Mutating a minibinder against biopolymer transporter Tol

The target is biopolymer transporter Tol from Cyanobacteriota, possibly a single domain of it.

Target sequence: MVERLPSFIRHCLRWAMGLVSIILLSACGTEELPPNPLALNSYYAEEQPSLSGNGRFLAYLSHRDGRRRILMYDLQERQFVALPGLDLRGTIAQSPSLSYTGRYLAYLAEDGDRRTLKLYDRLVGQTQVLNWGYRGWIGHPSLSEDGRYIAFETGENGQLDIAILDRGSRIEIDRQED

Starting binder sequence: HKSSFFFFFLDNERVRRNKSLLEVLKKAVRKIYERAKKKGPKSFMNRVKIINNDKDDDDDPDATFDVIVRIS

Co-folded model of the target and the binder:
């Protein structure tokens, strides 16, 4: 006879645990990238790699010649991909995250003391600012495979929060063919 | 044998039923976990805020909930 109370009850802890564990364990195992040397440390190493969901494109942060910029490599054609309009003079782009085919690329842009979340659409060669009124620190963006959602970290008073920006149901979903 | 892993709790049916939302939340939580595991086993809670940036689409309203993470 055990009836489950409303979803706000802590009883869902066991359910969420099981669901989360299964999902996280089954998602484990994406590898393809050579290990980076530990020049400074893992995540503030200049590489910050992101692999597209189909395994074809690798985006990463280059620190060559003192200039931080995002590079994209086509692992299938074995050549770099041009990203027109992404690398603007006077800005530092970092923390790339690719959608499934690599059509969309989410990243952080620093211009002086301002950090903004941006989305680059390779199909049209345009970038857009995804700010929604928050002006504090943001970091570690993750783009969903379909390109609709961007999760990132926010900080306020020492509390780490997660924000997920929903681009809405009207965007063009990134998918190859199904 | 000593594999370090984490799992998290959430109470939000929209996220549970939306594969894309759940997947991106998992990515974000994993990034926090990778930094936190250097400090040893612990539990932490992160507030999650979902904001719909297309205000003409009210099928998916804003939401706020907590995720509780346990590191084993």
């Amino acid at each position: 006879m055990v009836e489950r109370l409303p979803s706000f009850i802590r009883h869902c802890l066991r359910w969420a645990m099981g669901l989360v564990s299964i999902i996280l364990l089954s998602a484990c195992g994406t590898e393809e990238l050579p290990p980076n040397p530990l020049a400074l440390n893992s995540y503030y190493a200049e590489e910050q790699p992101s692999l597209s969901g189909n395994g074809r494109f690798l985006a990463y942060l280059s620190h060559r010649d003192g200039r931080r910029r995002i590079l994209m490599y086509d692992l299938q054609e074995r050549q770099f991909v041009a990203l027109p309009g992404l690398d603007l003079r006077g800005t530092i782009a970092q923390s790339p995250s690719l959608s499934y085919t690599g059509r969309y690329l989410a990243y952080l842009a620093e211009d002086g003391d301002r950090r903004t979340l941006k989305l680059y659409d390779r199909l049209v060669g345009q970038t857009q600012v995804l700010n929604w009124g928050y002006r504090g620190w943001i970091g570690h963006p993750s783009l969903s495979e379909d390109g609709r959602y961007i999760a990132f970290e926010t900080g306020e008073n020492g509390q780490l929060d997660i924000a997920i920006l929903d681009r809405g149901s009207r965007i063009e979903i990134d998918r190859q063919e199904d | 044998h000593k594999s370090s892993f984490f799992f998290f709790f959430l109470d939000n049916e929209r996220v549970r039923r939306n594969k894309s939302l759940l997947e991106v939340l998992k990515k974000a939580v994993r990034k926090i976990y990778e930094r936190a595991k250097k400090k040893g086993p612990k539990s932490f809670m992160n507030r999650v805020k979902i904001i719909n940036n297309d205000k003409d689409d009210d099928d998916d309203p804003d939401a706020t909930f907590d995720v509780i993470v346990r590191i084993s």

All structures and effects described here are computed predictions, untested in the laboratory.

Problem: Does predicted binding survive intact with threonine in place of Leu25 and glutamate in place of Asp60 in the binder?

Solution: Yes, intact, and the starting design remains the current lead. The binder's helical Leu25 rests against target Ile162 and Ile164, whereas threonine only grazes Ile164. In a binder loop, Glu60 loses the salt bridge to target Arg148 and stays near the like-charged target Asp166. The contacts do not explain why these losses are tolerated.

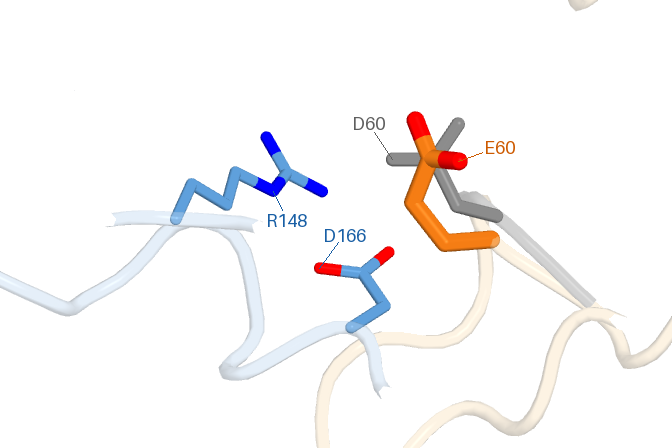
Glutamate in place of Asp60 near target Arg148 and Asp166, with the old side chain gray, the new one orange and target residues blue. The close-ups each come from a single predicted structure, whose polar contacts are dashed; a bond that most other predictions lack is treated as absent in the text.

Problem: True or false: with tyrosine in place of Leu10 and leucine in place of Arg47, the binder is predicted to bind less tightly than the current lead.

Solution: True, it is predicted to bind less tightly. Neither residue at binder position 10 holds the target. In the binder's second strand, Leu47 keeps the backbone pairing with target Ile162 and adds contact with target Asp161. However, the binder moves, and its Val24 and Leu25 lose hydrophobic contacts, which may outweigh that gain.

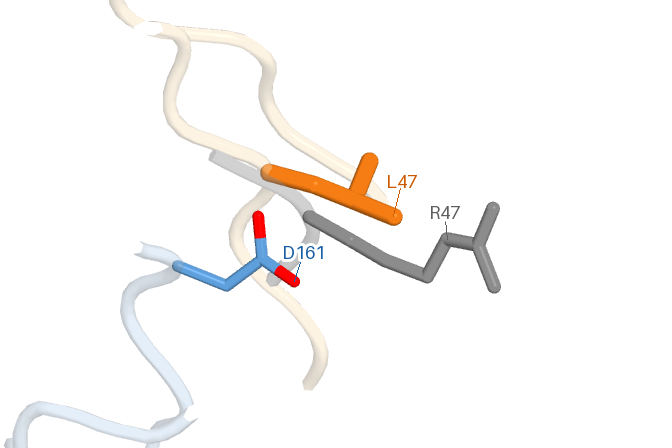
Leucine in place of Arg47 near target Asp161, with the old binder overlaid on the new pose.

Problem: Explain whether the mutant with lysine in place of Glu23 and glutamine in place of Lys49 gains or loses predicted affinity.

Solution: It loses a great deal of predicted affinity. In the current lead, binder Glu23 hydrogen-bonds to the backbone of target Glu145 despite their like charges, and binder Lys49 pairs through its backbone with target Ile162 and Ile164. The mutant cannot be placed reliably on the target, so the cause is unresolved.

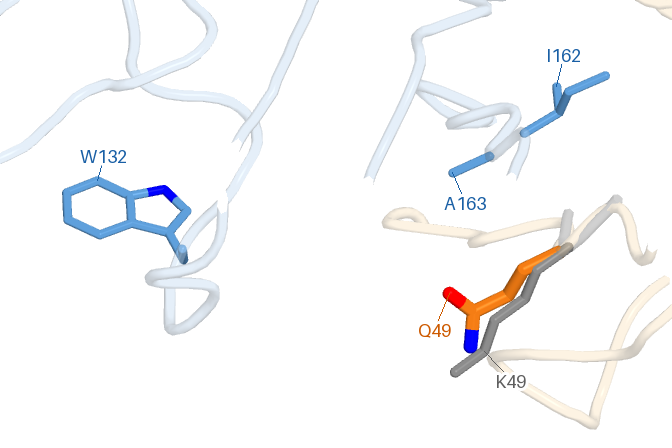
Glutamine in place of Lys49, with target Trp132, Ile162 and Ala163.

Problem: Do glutamate in place of Lys26 and lysine in place of Arg47 weaken predicted binding?

Solution: No, predicted binding looks unaffected, and neither mutation is kept. Binder position 26 has no lasting target contact with either charge. The binder shifts, but its Lys47 preserves the positive charge and the backbone pairing with target Ile162, while touching target Asp161.

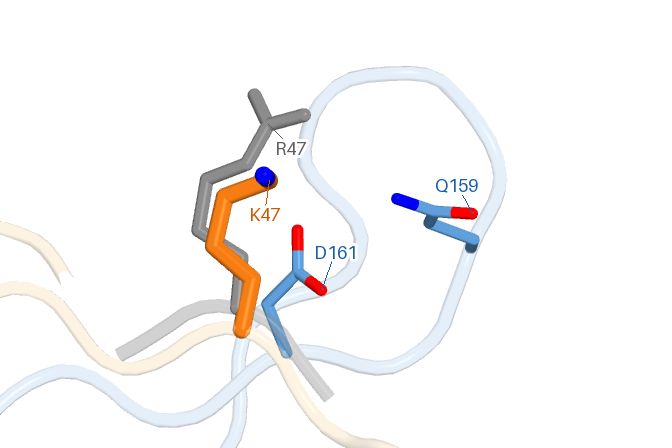
Lysine in place of Arg47, with target Gln159 and Asp161.

Problem: Are proline in place of Lys26 and aspartate in place of Asn52 expected to increase affinity?

Solution: No; a large decrease is expected, and no dependable bound arrangement emerges. Binder Lys26 has no lasting target contact, but proline lacks a backbone amide hydrogen and could break the binding helix. Binder Asn52 brushes target Asp166 and Gly168, so aspartate might bring charge repulsion. Either mutation could be responsible.

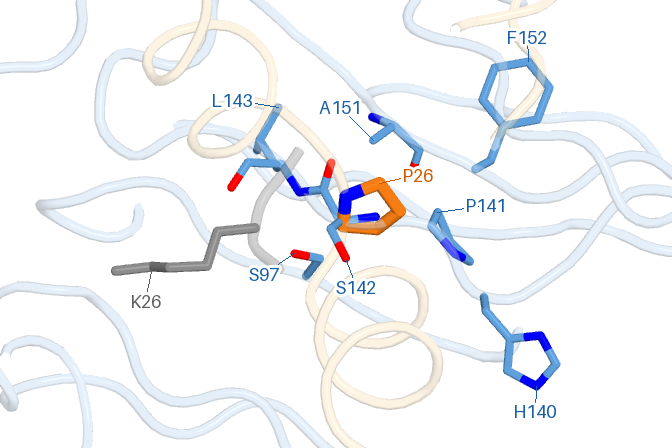
Proline in place of Lys26, overlaid on the earlier pose, with target residues including His140, Pro141 and Ser142.

Problem: Would the mutant with asparagine in place of Ile32 be predicted to bind more weakly than the current lead, or more strongly?

Solution: Far more weakly, most likely. The binder's helical Ile32 nestles against target Glu153, Leu160 and Ile162, while asparagine only skims Glu153 and Ile162. The binder moves, and its Val24 and Leu25 also lose contacts. A short polar side chain probably cannot cover this largely hydrophobic patch.

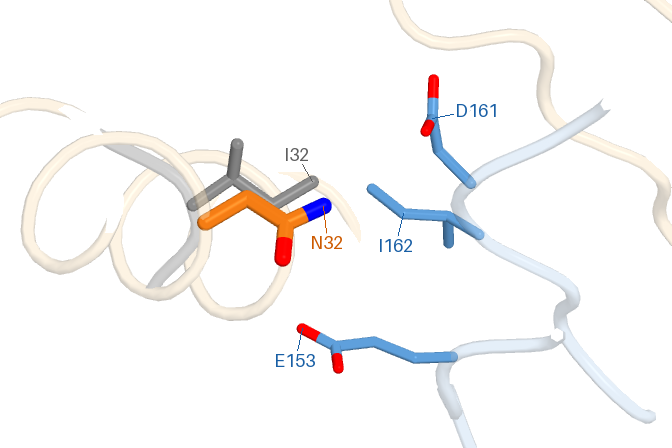
Asparagine in place of Ile32 near target Glu153, Asp161 and Ile162, with the old binder overlaid on the new pose.

Problem: Does predicted binding survive intact with methionine in place of Ile32 and leucine in place of Asn53?

Solution: Yes, and the prediction improves, making this mutant the current lead. Binder Met32 covers the same patch as isoleucine. Just beyond the second strand, binder Leu53 retains the backbone pairing with target Asp166 and contact with target Leu165, and now reaches target Leu130. That hydrophobic contact plausibly helps, though neither mutation is tried alone.

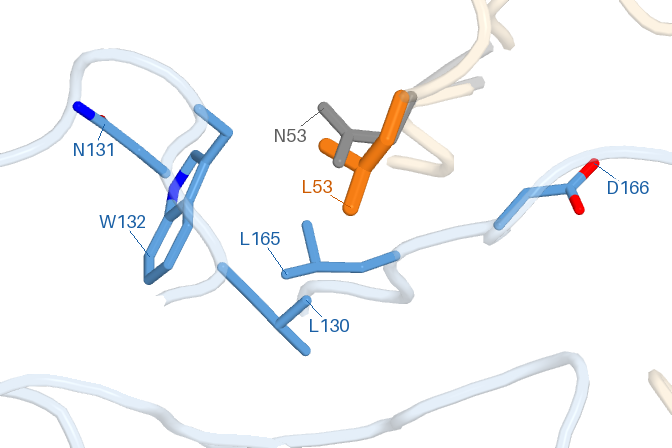
Leucine in place of Asn53, with target Leu130, Asn131, Trp132, Leu165 and Asp166.

Problem: True or false: alanine in place of Leu25 and valine in place of Lys49 give looser predicted binding than the current lead.

Solution: True, predicted binding is looser. Binder Val49 keeps its backbone pairing, but binder Ala25 loses target Ile162 and only grazes target Ile164. Threonine gave up the same contacts harmlessly, so wider changes may matter: binder Ile50 leaves target Ile164, and binder Val24 leaves target Ala151.

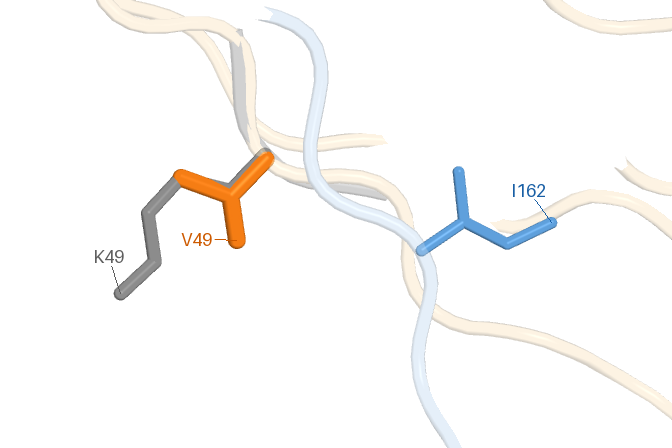
Valine in place of Lys49 near target Ile162, with the old binder overlaid on the new pose.

Problem: Explain whether the mutant with tyrosine in place of Lys27 and lysine in place of Arg47 gains or loses predicted affinity.

Solution: It loses predicted affinity. Binder Tyr27 still touches target Ser142 but lacks lysine's bonds to target Leu143 and Glu145. Neighboring binder Lys31 also loses its hydrogen bonds to target Pro141 and Ser142. Binder Lys47 keeps its backbone pairing and was tolerated earlier, so the bulky ring may be disturbing the helix's fit.

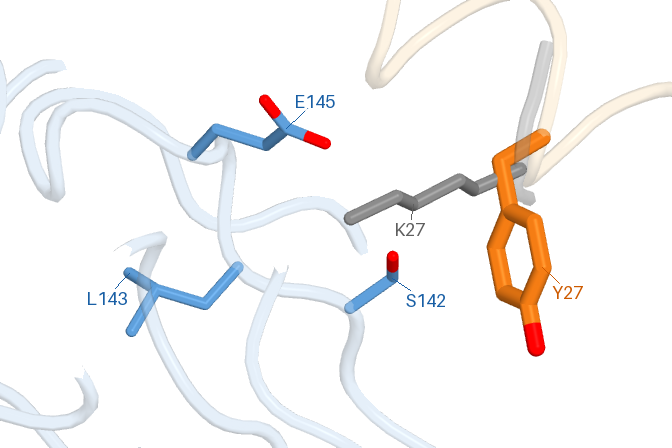
Tyrosine in place of Lys27, with target Ser142, Leu143 and Glu145.

Problem: Does tyrosine in place of Asp56 weaken predicted binding?

Solution: Yes, greatly. In the binder's acidic loop, Asp56 lightly touches target Arg170, while tyrosine finds no lasting partner. The binder repositions, its Val24 losing target Ile164 and its Leu25 losing target Ile162. The small local loss hardly explains so large an effect; the loop's shape or charge may matter.

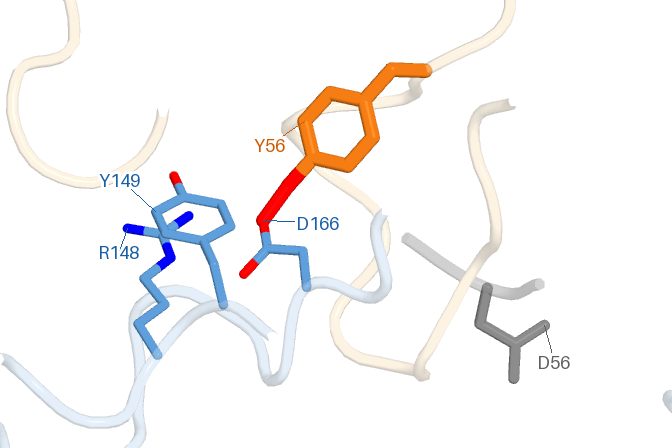
Tyrosine in place of Asp56, with target Arg148, Tyr149 and Asp166 and the old binder overlaid on the new pose.

Problem: Is threonine in place of Asn46 expected to increase affinity?

Solution: Yes, an increase is expected, and this mutant becomes the current lead. Both residues hydrogen-bond to the backbone of target Leu160. Threonine's branched side chain favors strands, so it may steady the binder's second strand. As the binder resettles, its Lys31 gains contact with target His140, although its Ile51 leaves target Trp132.

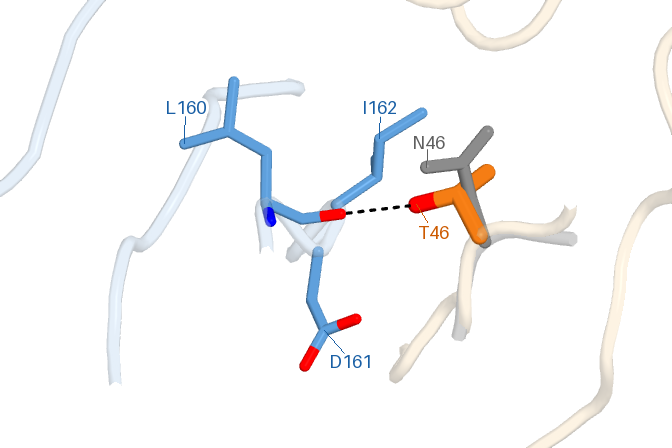
Threonine in place of Asn46 near target Leu160, Asp161 and Ile162, with the old binder overlaid on the new pose.

Problem: Would lysine in place of Asn52 make predicted binding weaker or stronger?

Solution: Probably neither; the prediction is roughly equal, and the current lead stands. Binder Asn52 lies against target Asp166, which lysine only brushes, forming no salt bridge despite its opposite charge. After a shift, binder Asp59 pairs with target Arg148, without evident net benefit.

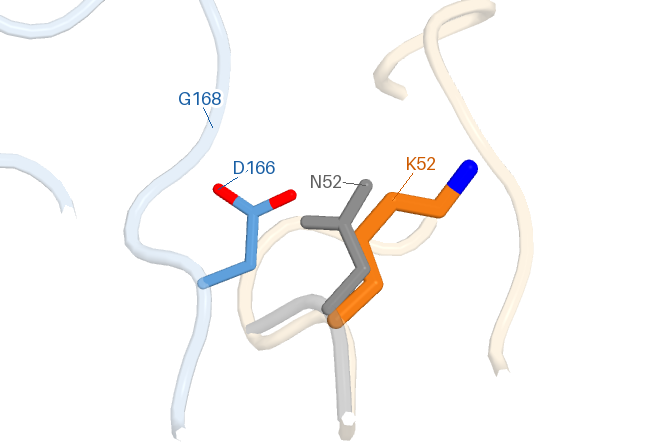
Lysine in place of Asn52, with target Asp166 and Gly168.

Problem: Does predicted binding survive intact with leucine in place of Lys27 and lysine in place of Arg30?

Solution: Yes, intact, though neither mutation is kept. Binder Lys30 drops arginine's contact with target Leu25. Like tyrosine, binder Leu27 touches target Ser142 and forfeits the bonds to target Leu143 and Glu145, so those bonds seem dispensable. Here binder Lys31 keeps its hydrogen bonds, which may be the difference.

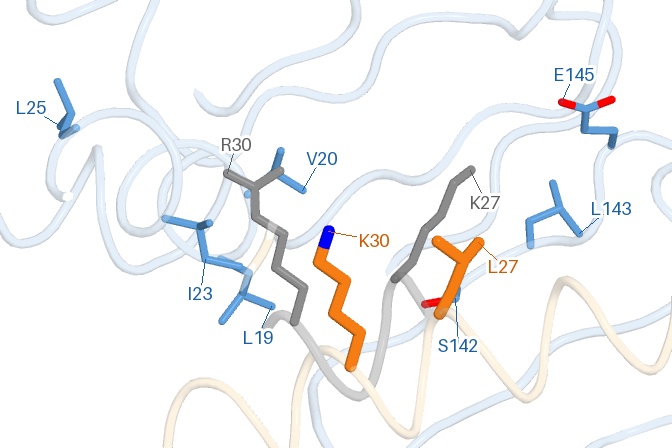
Leucine in place of Lys27 and lysine in place of Arg30, with target residues including Leu25, Ser142, Leu143 and Glu145.

Problem: True or false: histidine in place of Ala28 and methionine in place of Val29 give looser predicted binding than the current lead.

Solution: True, predicted binding is looser. Binder Ala28 sits against target Ile162, while histidine also hydrogen-bonds to target His140, Ser142 and Glu153. Binder Met29 meets target Ile162 more fully than valine. Yet binder Ser20 loses its bond to target Ser144, and binder Val24 leaves target Ile164. The added bulk may lever the helix out of position.

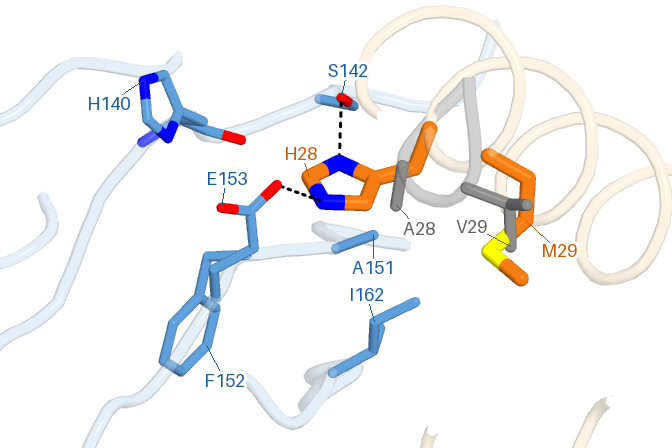
Histidine in place of Ala28 and methionine in place of Val29, with target residues including His140, Ser142, Glu153 and Ile162.

Problem: Explain whether the mutant with leucine in place of Phe9 and proline in place of Glu34 gains or loses predicted affinity.

Solution: Neither; predicted affinity is conserved despite a shift, and the current lead stands. Position 9, in the binder's first strand, holds no target residue before or after. Proline loses only binder Glu34's glancing contact with target Ala27, and may be tolerated because it falls late in the helix.

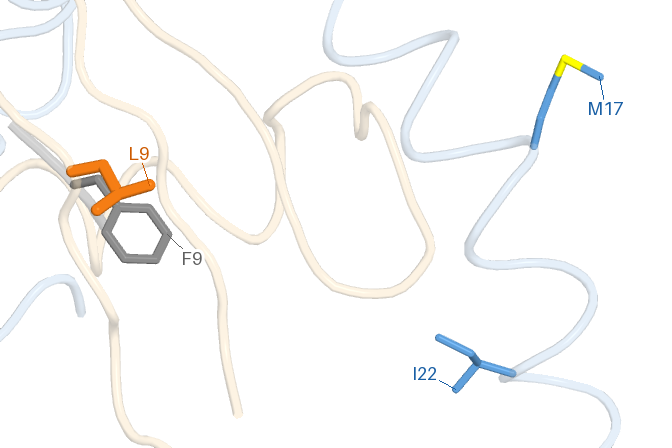
Leucine in place of Phe9, with target Met17 and Ile22.

Problem: Does alanine in place of Asn52 weaken predicted binding?

Solution: No, predicted binding looks unaffected, and the mutation is not kept. Alanine has less contact with target Asp166 than asparagine, while binder Ile51 regains target Trp132. With lysine also tolerated, this binder side chain appears to contribute little.

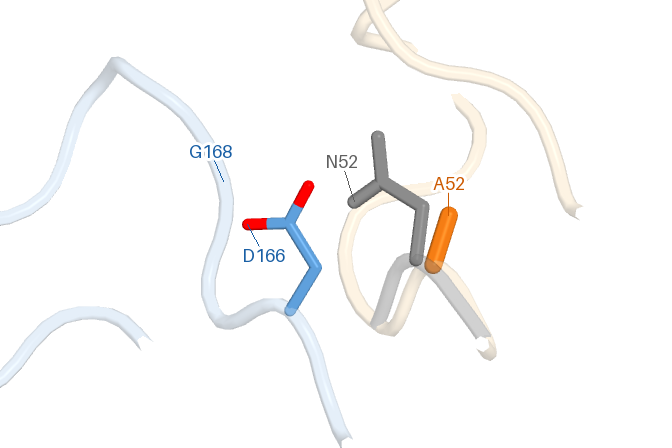
Alanine in place of Asn52, with target Asp166 and Gly168.

Problem: Are glutamate in place of Lys26 and asparagine in place of Asp60 expected to increase affinity?

Solution: Yes, an increase is expected, and both mutations are kept. Binder Glu26 drops lysine's contact with target Ile23. Binder Asn60 trades the salt bridge with target Arg148 for a hydrogen bond and removes a negative charge near target Asp166. That relief may help, and Glu26 brought no gain in an earlier pairing, but neither mutation is isolated.

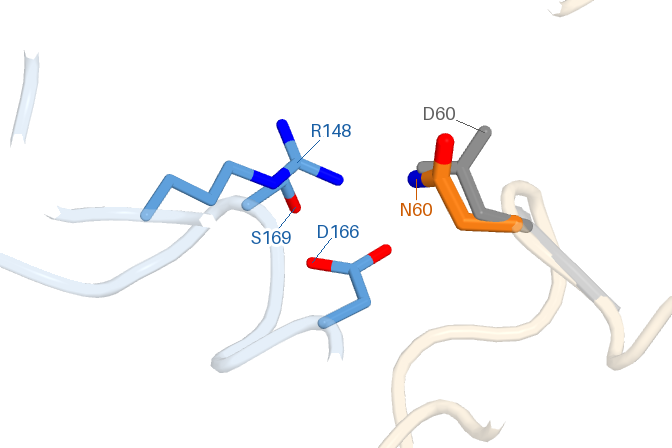
Asparagine in place of Asp60 near target Arg148, Asp166 and Ser169, with the old binder overlaid on the new pose.

This mutant is the best overall, carrying Glu26, Met32, Thr46, Leu53 and Asn60. It is predicted to bind far better than the starting design, with a confidently modelled interface.

Final binder sequence: HKSSFFFFFLDNERVRRNKSLLEVLEKAVRKMYERAKKKGPKSFMTRVKIINLDKDDDDNPDATFDVIVRIS

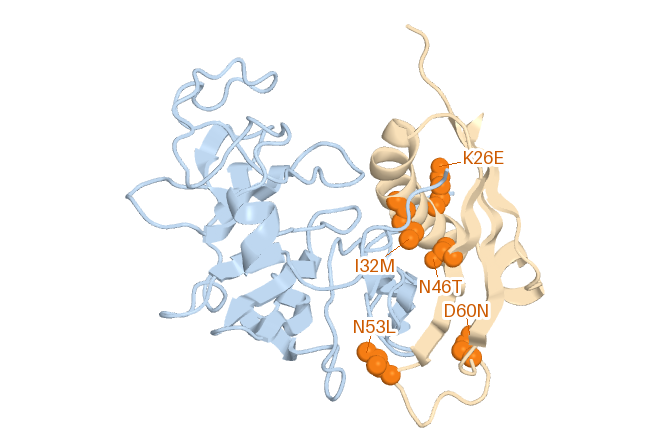
The final complex, with the target pale blue, the binder pale orange and side chains that differ from the start as orange spheres.

The predictions favor a binder that pairs a strand with target Ile162, Ile164 and Asp166 and lays a helix alongside. On the helix, they favor hydrophobic side chains at binder positions 21, 24 and 32, covering target Tyr149, Ile164, Ile162 and Leu160, and probably a small residue at 28. Binder Ser20, Lys31 and Arg35 supply polar bonds to target Ser144, Ser142 and Glu153. Around the strand, the favored design has threonine at binder position 46, leucine at 53 facing target Leu130 and Leu165, aspartate at 56 near target Arg170, and neutral asparagine at 60 beside target Arg148.

The predictions most clearly disfavor asparagine at binder position 32 and tyrosine at 56. Less certainly, since these mutations come in pairs, they disfavor mid-helix proline, bulky rings at 27 or 28, and added negative charge beside target Asp166.